Student: The target is the RlpA-like protein double-psi beta-barrel domain-containing protein from Allacma fusca.

Target sequence: MAGYQTLLVLSLCFMAGSQAAKCVYYGSPSETGEQTATGESFNPMGMTTAALPYLPFGTMLQVTNQRTGGSIVVRVNDRFGAPPSEDTLDLTYGAFGALANHDDGVFPCTYTIMN

Starting minibinder sequence: NEFLDFLEELVDKSGEDDYEEIMDIFYEEYSVMMDELINSENVNKKKVKEFRRLMKLMRRFMKKYRRKAQ

Backbone model:
């Protein structure tokens, strides 16, 4: 029993970045050639996201669609200017499409920081 | 969309001194549009396109200010 309680506490610590958010997207398959905030070439089909500055570049996020339970892993490589009071991930076109229909425009999501 | 046309014109007429006020308008409209999309039972493709237009305009406006040290 003590081992389970220790694991639960450590799990909560590892989920310190766990957050309810909204997931939107930017880009399209034809939008290439721009650089992200990290200086890498924007790949609209990559598994990456723009995020607010509280998420450092290179952070790996497990993103879950709250409506479907589908989940992907994305890397933070860009900056996004949503209101500071809202937690939003601006997924690439391809990352969004892995979790939802693009015609939806937005879906409620959660994310957790993966080490 | 007449409101988004108004916002774009407002941005064009405003100087750097109006940055915070314009960003407050962007943030308020973002929140209104987001709530509408999230709480809708039916997908409205026109509303999605309008939201994406708002996001693109806001992103470009904020990018210019991130480079104001130039």
């Amino acid at each position: 029993m003590a081992g389970y309680q220790t694991l639960l506490v450590l799990s909560l610590c590892f989920m310190a970045g766990s957050q309810a958010a909204k997931c939107v997207y930017y880009g399209s398959p034809s939008e290439t050639g721009e650089q992200t905030a990290t200086g890498e070439s924007f790949n609209p089909m990559g598994m990456t996201t723009a995020a607010l500055p509280y998420l450092p570049f290179g952070t790996m996020l497990q993103v879950t669609n709250q409506r479907t339970g589908g989940s992907i892993v994305v890397r933070v490589n860009d900056r996004f200017g949503a209101p500071p009071s809202e937690d939003t991930l601006d997924l690439t076109y391809g990352a969004f499409g892995a979790l939802a229909n693009h015609d939806d425009g937005v879906f409620p999501c959660t994310y957790t920081i993966m080490n | 969309n007449e409101f988004l046309d108004f916002l774009e014109e407002l941005v064009d007429k405003s100087g750097e001194d109006d940055y915070e006020e314009i960003m407050d308008i962007f943030y308020e409209e973002y929140s209104v549009m987001m709530d509408e999309l999230i709480n809708s039972e039916n997908v409205n493709k026109k509303k999605v396109k309008e939201f994406r237009r708002l996001m693109k305009l806001m992103r470009r406006f904020m990018k210019k200010y991130r480079r104001k040290a130039q």

Tutor: Every structure and binding outcome here comes from computation, not from experiment.

Student: The first variant carries Leu37Gln, Ile38Met and Arg59Asp in the binder. What do the original residues touch, and how does it fare?

Tutor: On the target, Leu37 rests on Val106 and Arg59 on Tyr26, while Ile38 meets Lys22, Val106, Phe107 and Pro108 and hydrogen-bonds through its backbone to Arg67. The variant comes out far behind in the prediction, with no reliable placement. Lost nonpolar packing or the reversed charge could be responsible, but the three effects cannot be separated.

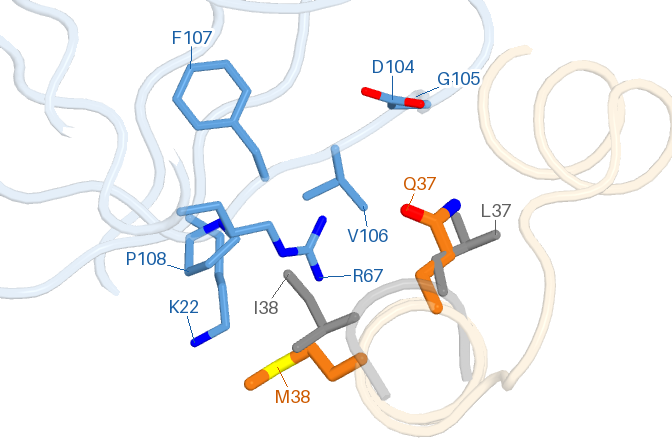
Ile38Met and Leu37Gln laid onto the earlier pose near target Lys22, Val106, Phe107 and Pro108, with old side chains gray, new ones orange and target residues blue. Only one of the repeated predictions is pictured each time, with dashes for its possible hydrogen bonds; the text counts only contacts that most of the models share.

Student: What about Phe51Trp with Lys63Glu?

Tutor: Phe51 sits against target Val24, and Lys63 only grazes target Glu34. The pair is predicted to weaken binding greatly, and no dependable complex emerges. Tryptophan may be too bulky, or the new glutamate may repel Glu34.

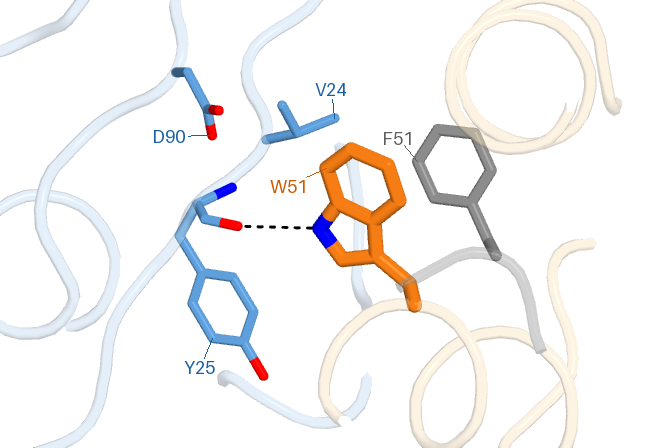
Phe51Trp beside target Val24, Tyr25 and Asp90.

Student: And Leu37Met alone, at the contact with target Val106?

Tutor: Predicted binding is about unchanged, so the parent sequence stays. Methionine also lies against Val106, suggesting that another nonpolar side chain of similar size can do the job.

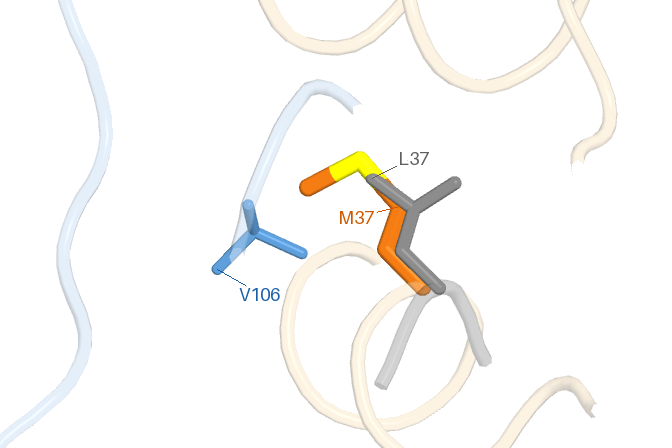
Leu37Met beside target Val106.

Student: Next come Tyr27His and Met62Arg.

Tutor: Tyr27 covers the target's Ala82, Pro83 and Pro84, and Met62 touches Gly81 in the same loop. This variant is a better predicted binder and becomes the parent sequence. His27 keeps Ala82 and Pro83 and adds a hydrogen bond to the Gly81 backbone, while Arg62 leans on target Phe80. Histidine can both pack and bond to an exposed backbone, and arginine suits an aromatic neighbor, so either substitution may help.

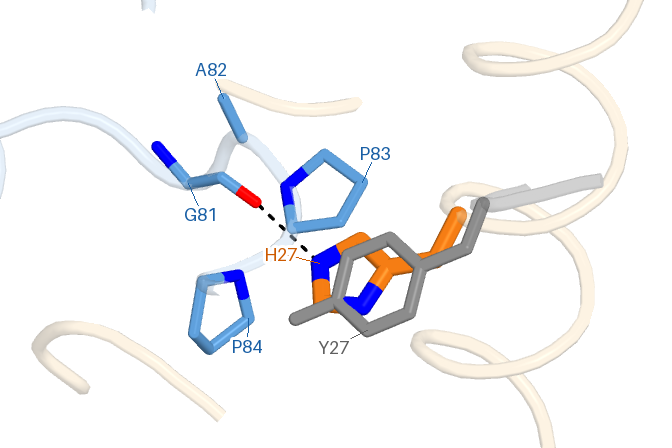
Tyr27His beside target Gly81, Ala82, Pro83 and Pro84.

Student: What do Met23Val and Val48Ile do to that new parent?

Tutor: Met23 brushes target Gly81, and Val48 fits against target Asp104 and Gly105. The variant falls far behind in the prediction. Val23 meets target Pro83, and Ile48 keeps only Asp104. His27 moves its hydrogen bond from the Gly81 backbone to that of Pro83, and binder Tyr30 loses target Ala82 and Pro83. The altered shapes may unseat the binder from that loop, though neither substitution is isolated.

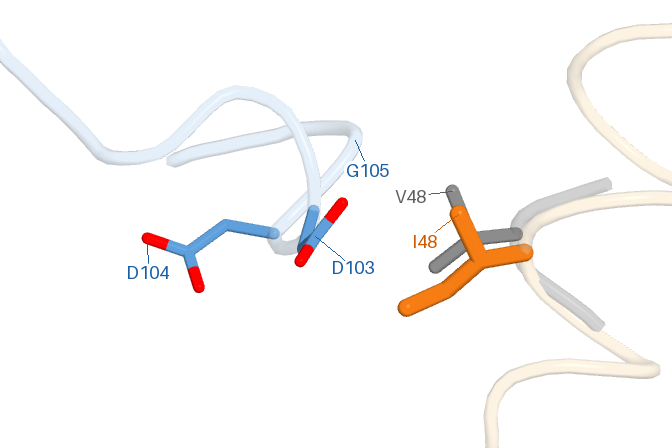
Val48Ile beside target Asp103, Asp104 and Gly105.

Student: Suppose we combine Leu37Gln, Phe51Tyr and Lys63Ala.

Tutor: Leu37 and Phe51 cover target Val106 and Val24, and in this parent Lys63 forms a salt bridge with target Glu34. The result is a much poorer predicted binder, without a trustworthy pose. Adding polar groups beside two valines while removing a charge pair offers several possible causes.

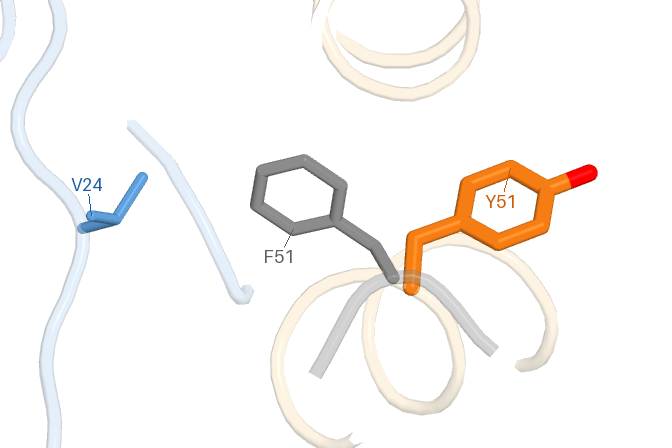
Phe51Tyr laid onto the earlier pose beside target Val24.

Student: How does Tyr30Phe fare?

Tutor: Tyr30 lies against the target's Ala82, Pro83 and Glu86 and hydrogen-bonds to Thr88. The variant comes out about level in the prediction and is not kept. Phe30 retains Ala82 and Pro83 but loses the other two, while binder Met34 picks up Glu86. The ring seems to matter more than the hydroxyl.

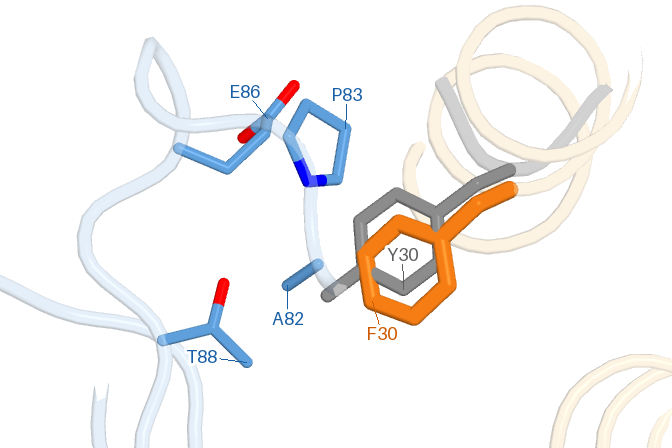
Tyr30Phe beside target Ala82, Pro83, Glu86 and Thr88.

Student: What about Met34Leu together with Arg62Gln?

Tutor: Met34 spans target Lys22 and Val106, and Arg62 rests on target Phe80. Predicted binding hardly moves, and the parent sequence stands. Leu34 keeps both partners and adds target Glu86, whereas Gln62 merely skims target Gly81. Both substitutions could be harmless, or their effects could offset each other.

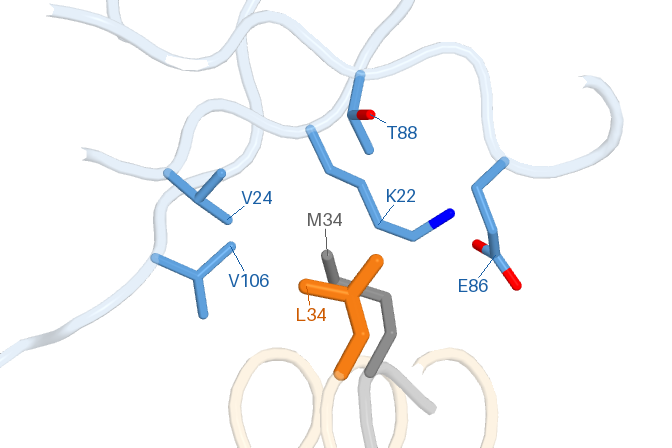
Met34Leu among target Lys22, Val24, Glu86, Thr88 and Val106.

Student: And Ile38Leu?

Tutor: Ile38 nestles among the target's Lys22, Val106, Phe107 and Pro108. The substitution makes no real difference to predicted binding, so it is left out. Leu38 loses Pro108 but has a backbone hydrogen bond to target Arg67, and binder Ser31 loses its bond to target Glu86. Keeping the same nonpolar bulk probably preserves enough of the fit.

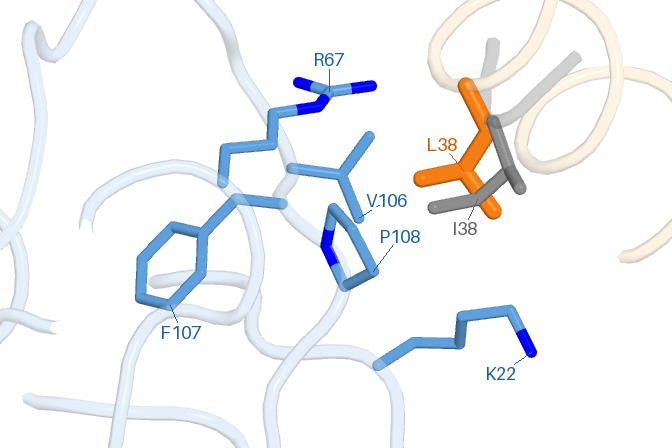
Ile38Leu among target Lys22, Arg67, Val106, Phe107 and Pro108.

Student: Then what happens with Met34Leu and Ile38Leu together?

Tutor: The original residues sit one helical turn apart and share target Lys22 and Val106. This combination is predicted to weaken binding sharply, leaving no credible docked arrangement. Reshaping both may spoil their shared surface, or Leu34 may be troublesome when position 62 remains arginine.

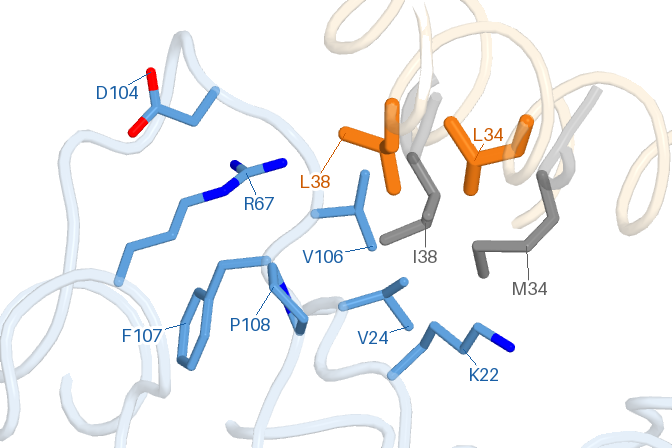
Ile38Leu and Met34Leu laid onto the earlier pose near target Lys22, Val106, Phe107 and Pro108.

Student: The next variant has His27Met and Arg62Glu.

Tutor: On the target, His27 bonds to the Gly81 backbone and touches Ala82 and Pro83, while Arg62 contacts Phe80. The variant comes out behind in the prediction. Met27 lies on Pro83 and Pro84 without the hydrogen bond, and Glu62 scarcely reaches Gly81. A looser hold on this loop is a plausible cause, with either substitution contributing.

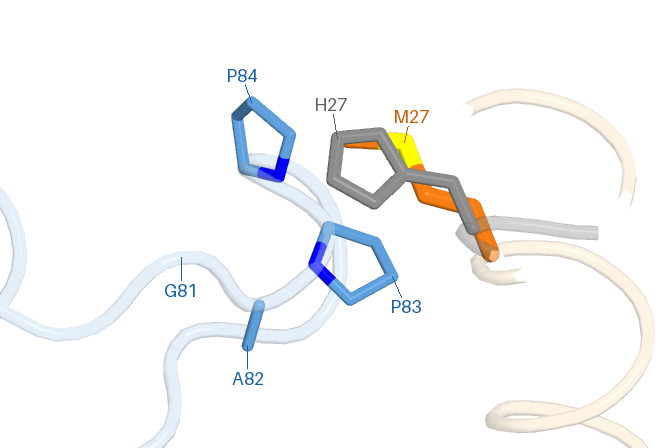
His27Met beside target Gly81, Ala82, Pro83 and Pro84.

Student: What does Met34Leu do by itself, against target Lys22 and Val106?

Tutor: It gives a far poorer predicted binder that cannot be placed reliably. So this substitution suffices for a large loss, perhaps because branched leucine adapts less readily than flexible methionine. That cannot be a simple rule, since it is tolerated alongside Arg62Gln, and the contacts do not explain why.

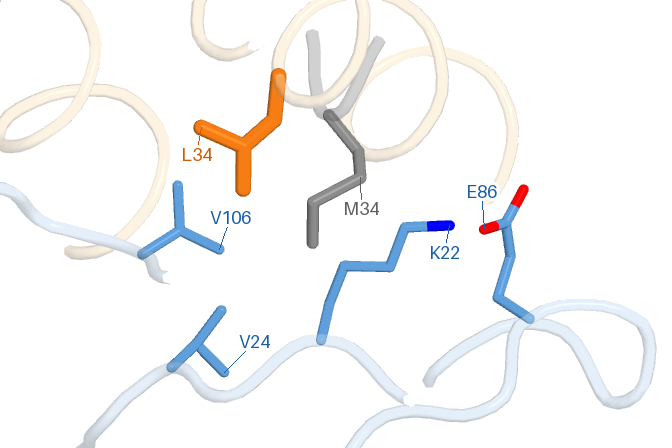
Met34Leu laid onto the earlier pose near target Lys22, Val24, Glu86 and Val106.

Student: And Arg59Ala?

Tutor: In this parent, Arg59 lies against target Tyr26 and forms salt bridges with target Asp78 and Asp90. Alanine is predicted to weaken binding severely. It makes no lasting contact, and the binder shifts: His27 loses its hydrogen bond, Tyr30 slides onto target Pro84, and binder Asp35 approaches the like charge of target Glu86. Arginine's reach and positive charge probably anchor the pose.

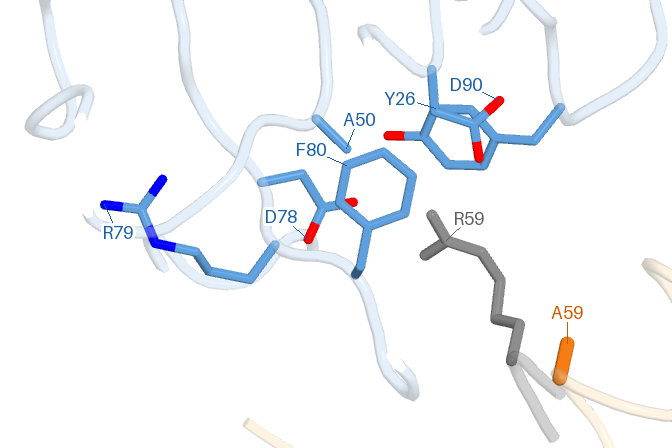
Arg59Ala near target Tyr26, Asp78, Arg79, Phe80 and Asp90.

Student: Ser31 hydrogen-bonds to target Glu86. What comes of Ser31Val?

Tutor: It is an equally good predicted binder, more or less, and the parent sequence is retained. Val31 touches Glu86 without bonding to it, so that hydrogen bond appears dispensable.

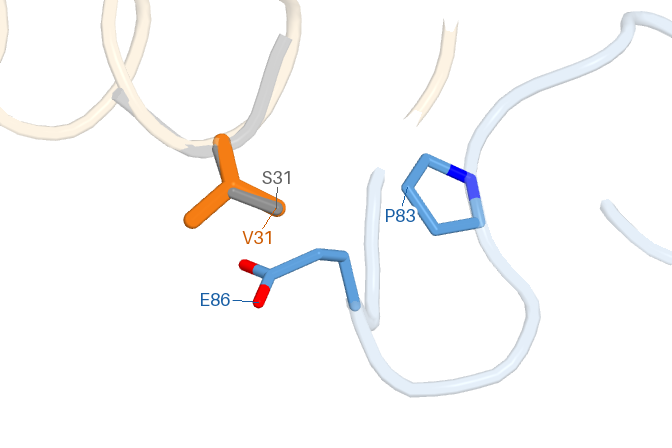
Ser31Val beside target Pro83 and Glu86.

Student: What about Ser31Met, Arg52Met and Arg62Met?

Tutor: Besides Ser31's bond to target Glu86 and Arg62's contact with target Phe80, Arg52 lies against target Tyr25 and hydrogen-bonds to its backbone. The trio is predicted to weaken binding. All three methionines still find target partners: Met31 has Pro83 and Glu86, Met52 has Tyr25, and Met62 has Phe80 and Gly81. However, two hydrogen bonds and two positive charges are gone, which packing may not repay on a surface with several acidic residues.

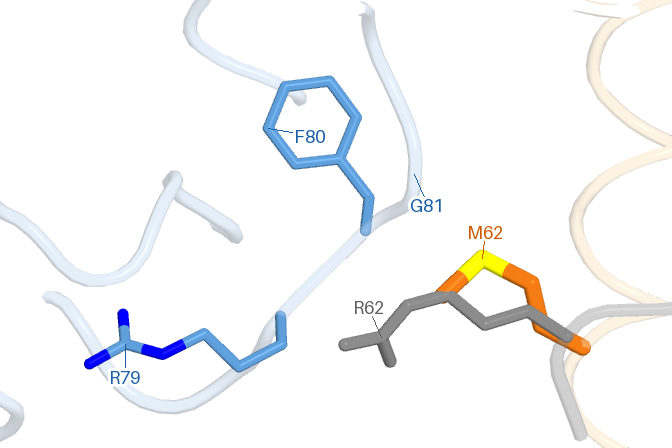
Arg62Met beside target Arg79, Phe80 and Gly81.

Student: How about Glu28Lys?

Tutor: Glu28 has no persistent contact with the target. The variant comes out ahead in the prediction and is the new parent sequence. Lys28 makes no such contact either, though binder Met23 now settles against target Gly81. The contacts do not really explain the gain; a less negative binder may suit the target's acidic groups.

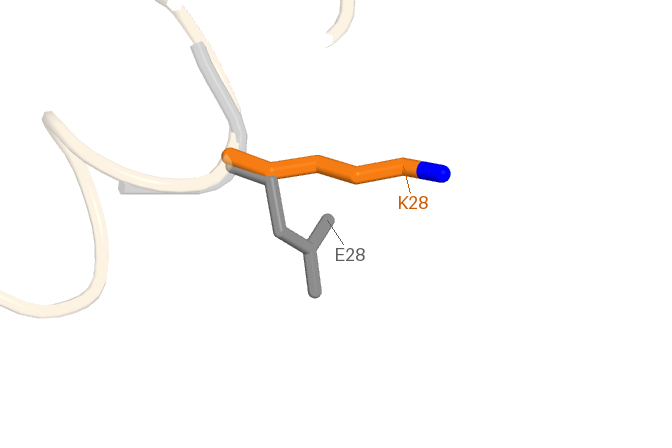
Glu28Lys, with no target residue close enough to be drawn.

Student: With Lys28 in place, what do Met34Leu and Ile38Leu do?

Tutor: Met34 and Ile38 still share target Lys22 and Val106, with Ile38 also reaching Phe107 and Pro108. The variant is again a much poorer predicted binder with no convincing pose. Lys28 apparently does not make up for the change at this patch.

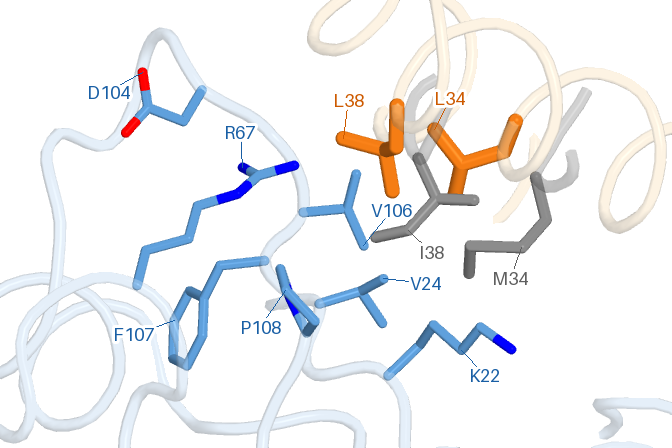
Ile38Leu and Met34Leu laid onto the earlier pose near target Lys22, Arg67, Val106 and Pro108.

Student: And Phe6Glu with Met34Leu?

Tutor: Phe6, in the binder's first helix, has no regular target partner, while Met34 has target Lys22 and Val106. The pair lands far behind in the prediction. Glu6 stays out of contact, but the binder moves, putting Leu34 on target Val24 and Pro84 and taking His27 and Tyr30 off target Pro83. Met34Leu is the likelier cause, given its effect alone.

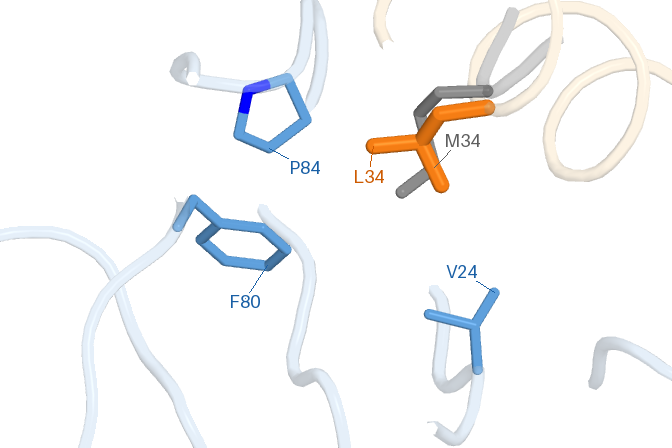
Met34Leu, with the old binder laid onto the new pose, near target Val24, Phe80 and Pro84.

Student: What about Phe6Glu, Tyr30Phe and Lys68Leu?

Tutor: Neither Phe6 nor Lys68 steadily touches the target, while Tyr30 meets its Ala82, Pro83, Glu86 and Thr88. This variant is predicted to strengthen binding and is carried forward. Phe30 keeps Ala82 and Pro83, and Glu6 and Leu68 stay out of contact. Ile38 regains its backbone bond to target Arg67, and binder Met55 moves from target Phe80 to Val24. Tyr30Phe alone is neutral in an earlier parent, and these contacts do not reveal which substitution helps.

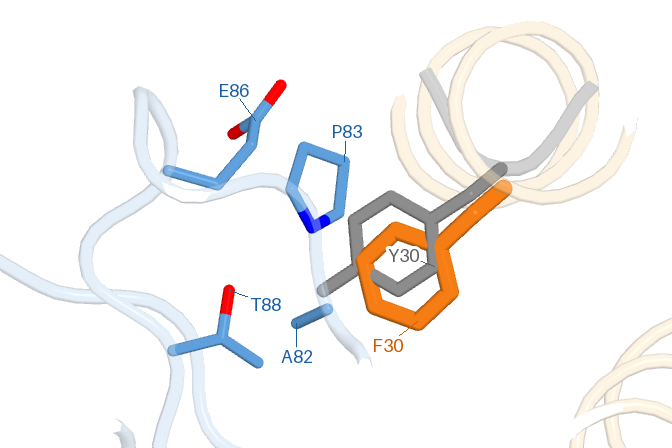
Tyr30Phe beside target Ala82, Pro83, Glu86 and Thr88.

Student: Which design is best overall?

Tutor: That last one, a far better predicted binder than the start. It carries Phe6Glu, Tyr27His, Glu28Lys, Tyr30Phe, Met62Arg and Lys68Leu.

Final sequence: NEFLDELEELVDKSGEDDYEEIMDIFHKEFSVMMDELINSENVNKKKVKEFRRLMKLMRRFRKKYRRLAQ

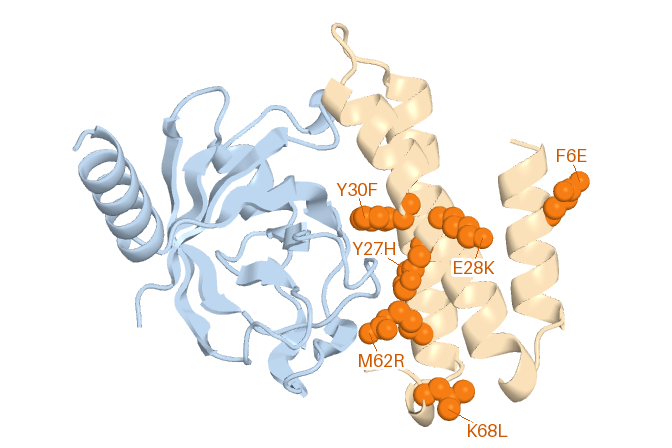
The whole final complex, with the target pale blue, the binder pale orange and side chains that differ from the start as orange spheres.

Student: So what does this target want from a binder?

Tutor: The predictions favor nonpolar packing supported by positive side chains, mainly from the binder's second and third helices. The second offers Met34, Leu37 and Ile38 to the patch around target Val106. Position 34 is safest as methionine, while 37 accepts methionine and 38 accepts leucine. Against the target loop from Gly81 to Pro83, the favored arrangement has a hydrogen-bonding histidine at 27 and an aromatic ring at 30. Position 31 takes serine or valine.

On the third helix, the clearest predicted need is Arg59, paired with target Asp78 and Asp90. The best design also keeps Lys45 by target Asp103, Arg52 on the Tyr25 backbone, Arg62 on Phe80, Lys63 by Glu34 and Phe51 on Val24, though none is varied alone. Away from direct contact, lysine is favored over glutamate at 28.

The predictions argue against stripping Arg59 of its side chain and, in most settings, against leucine at 34. More tentatively, because the evidence comes from combinations, they discourage glutamine at 37, larger side chains at 48 and 51, and acidic residues at 59, 62 and 63.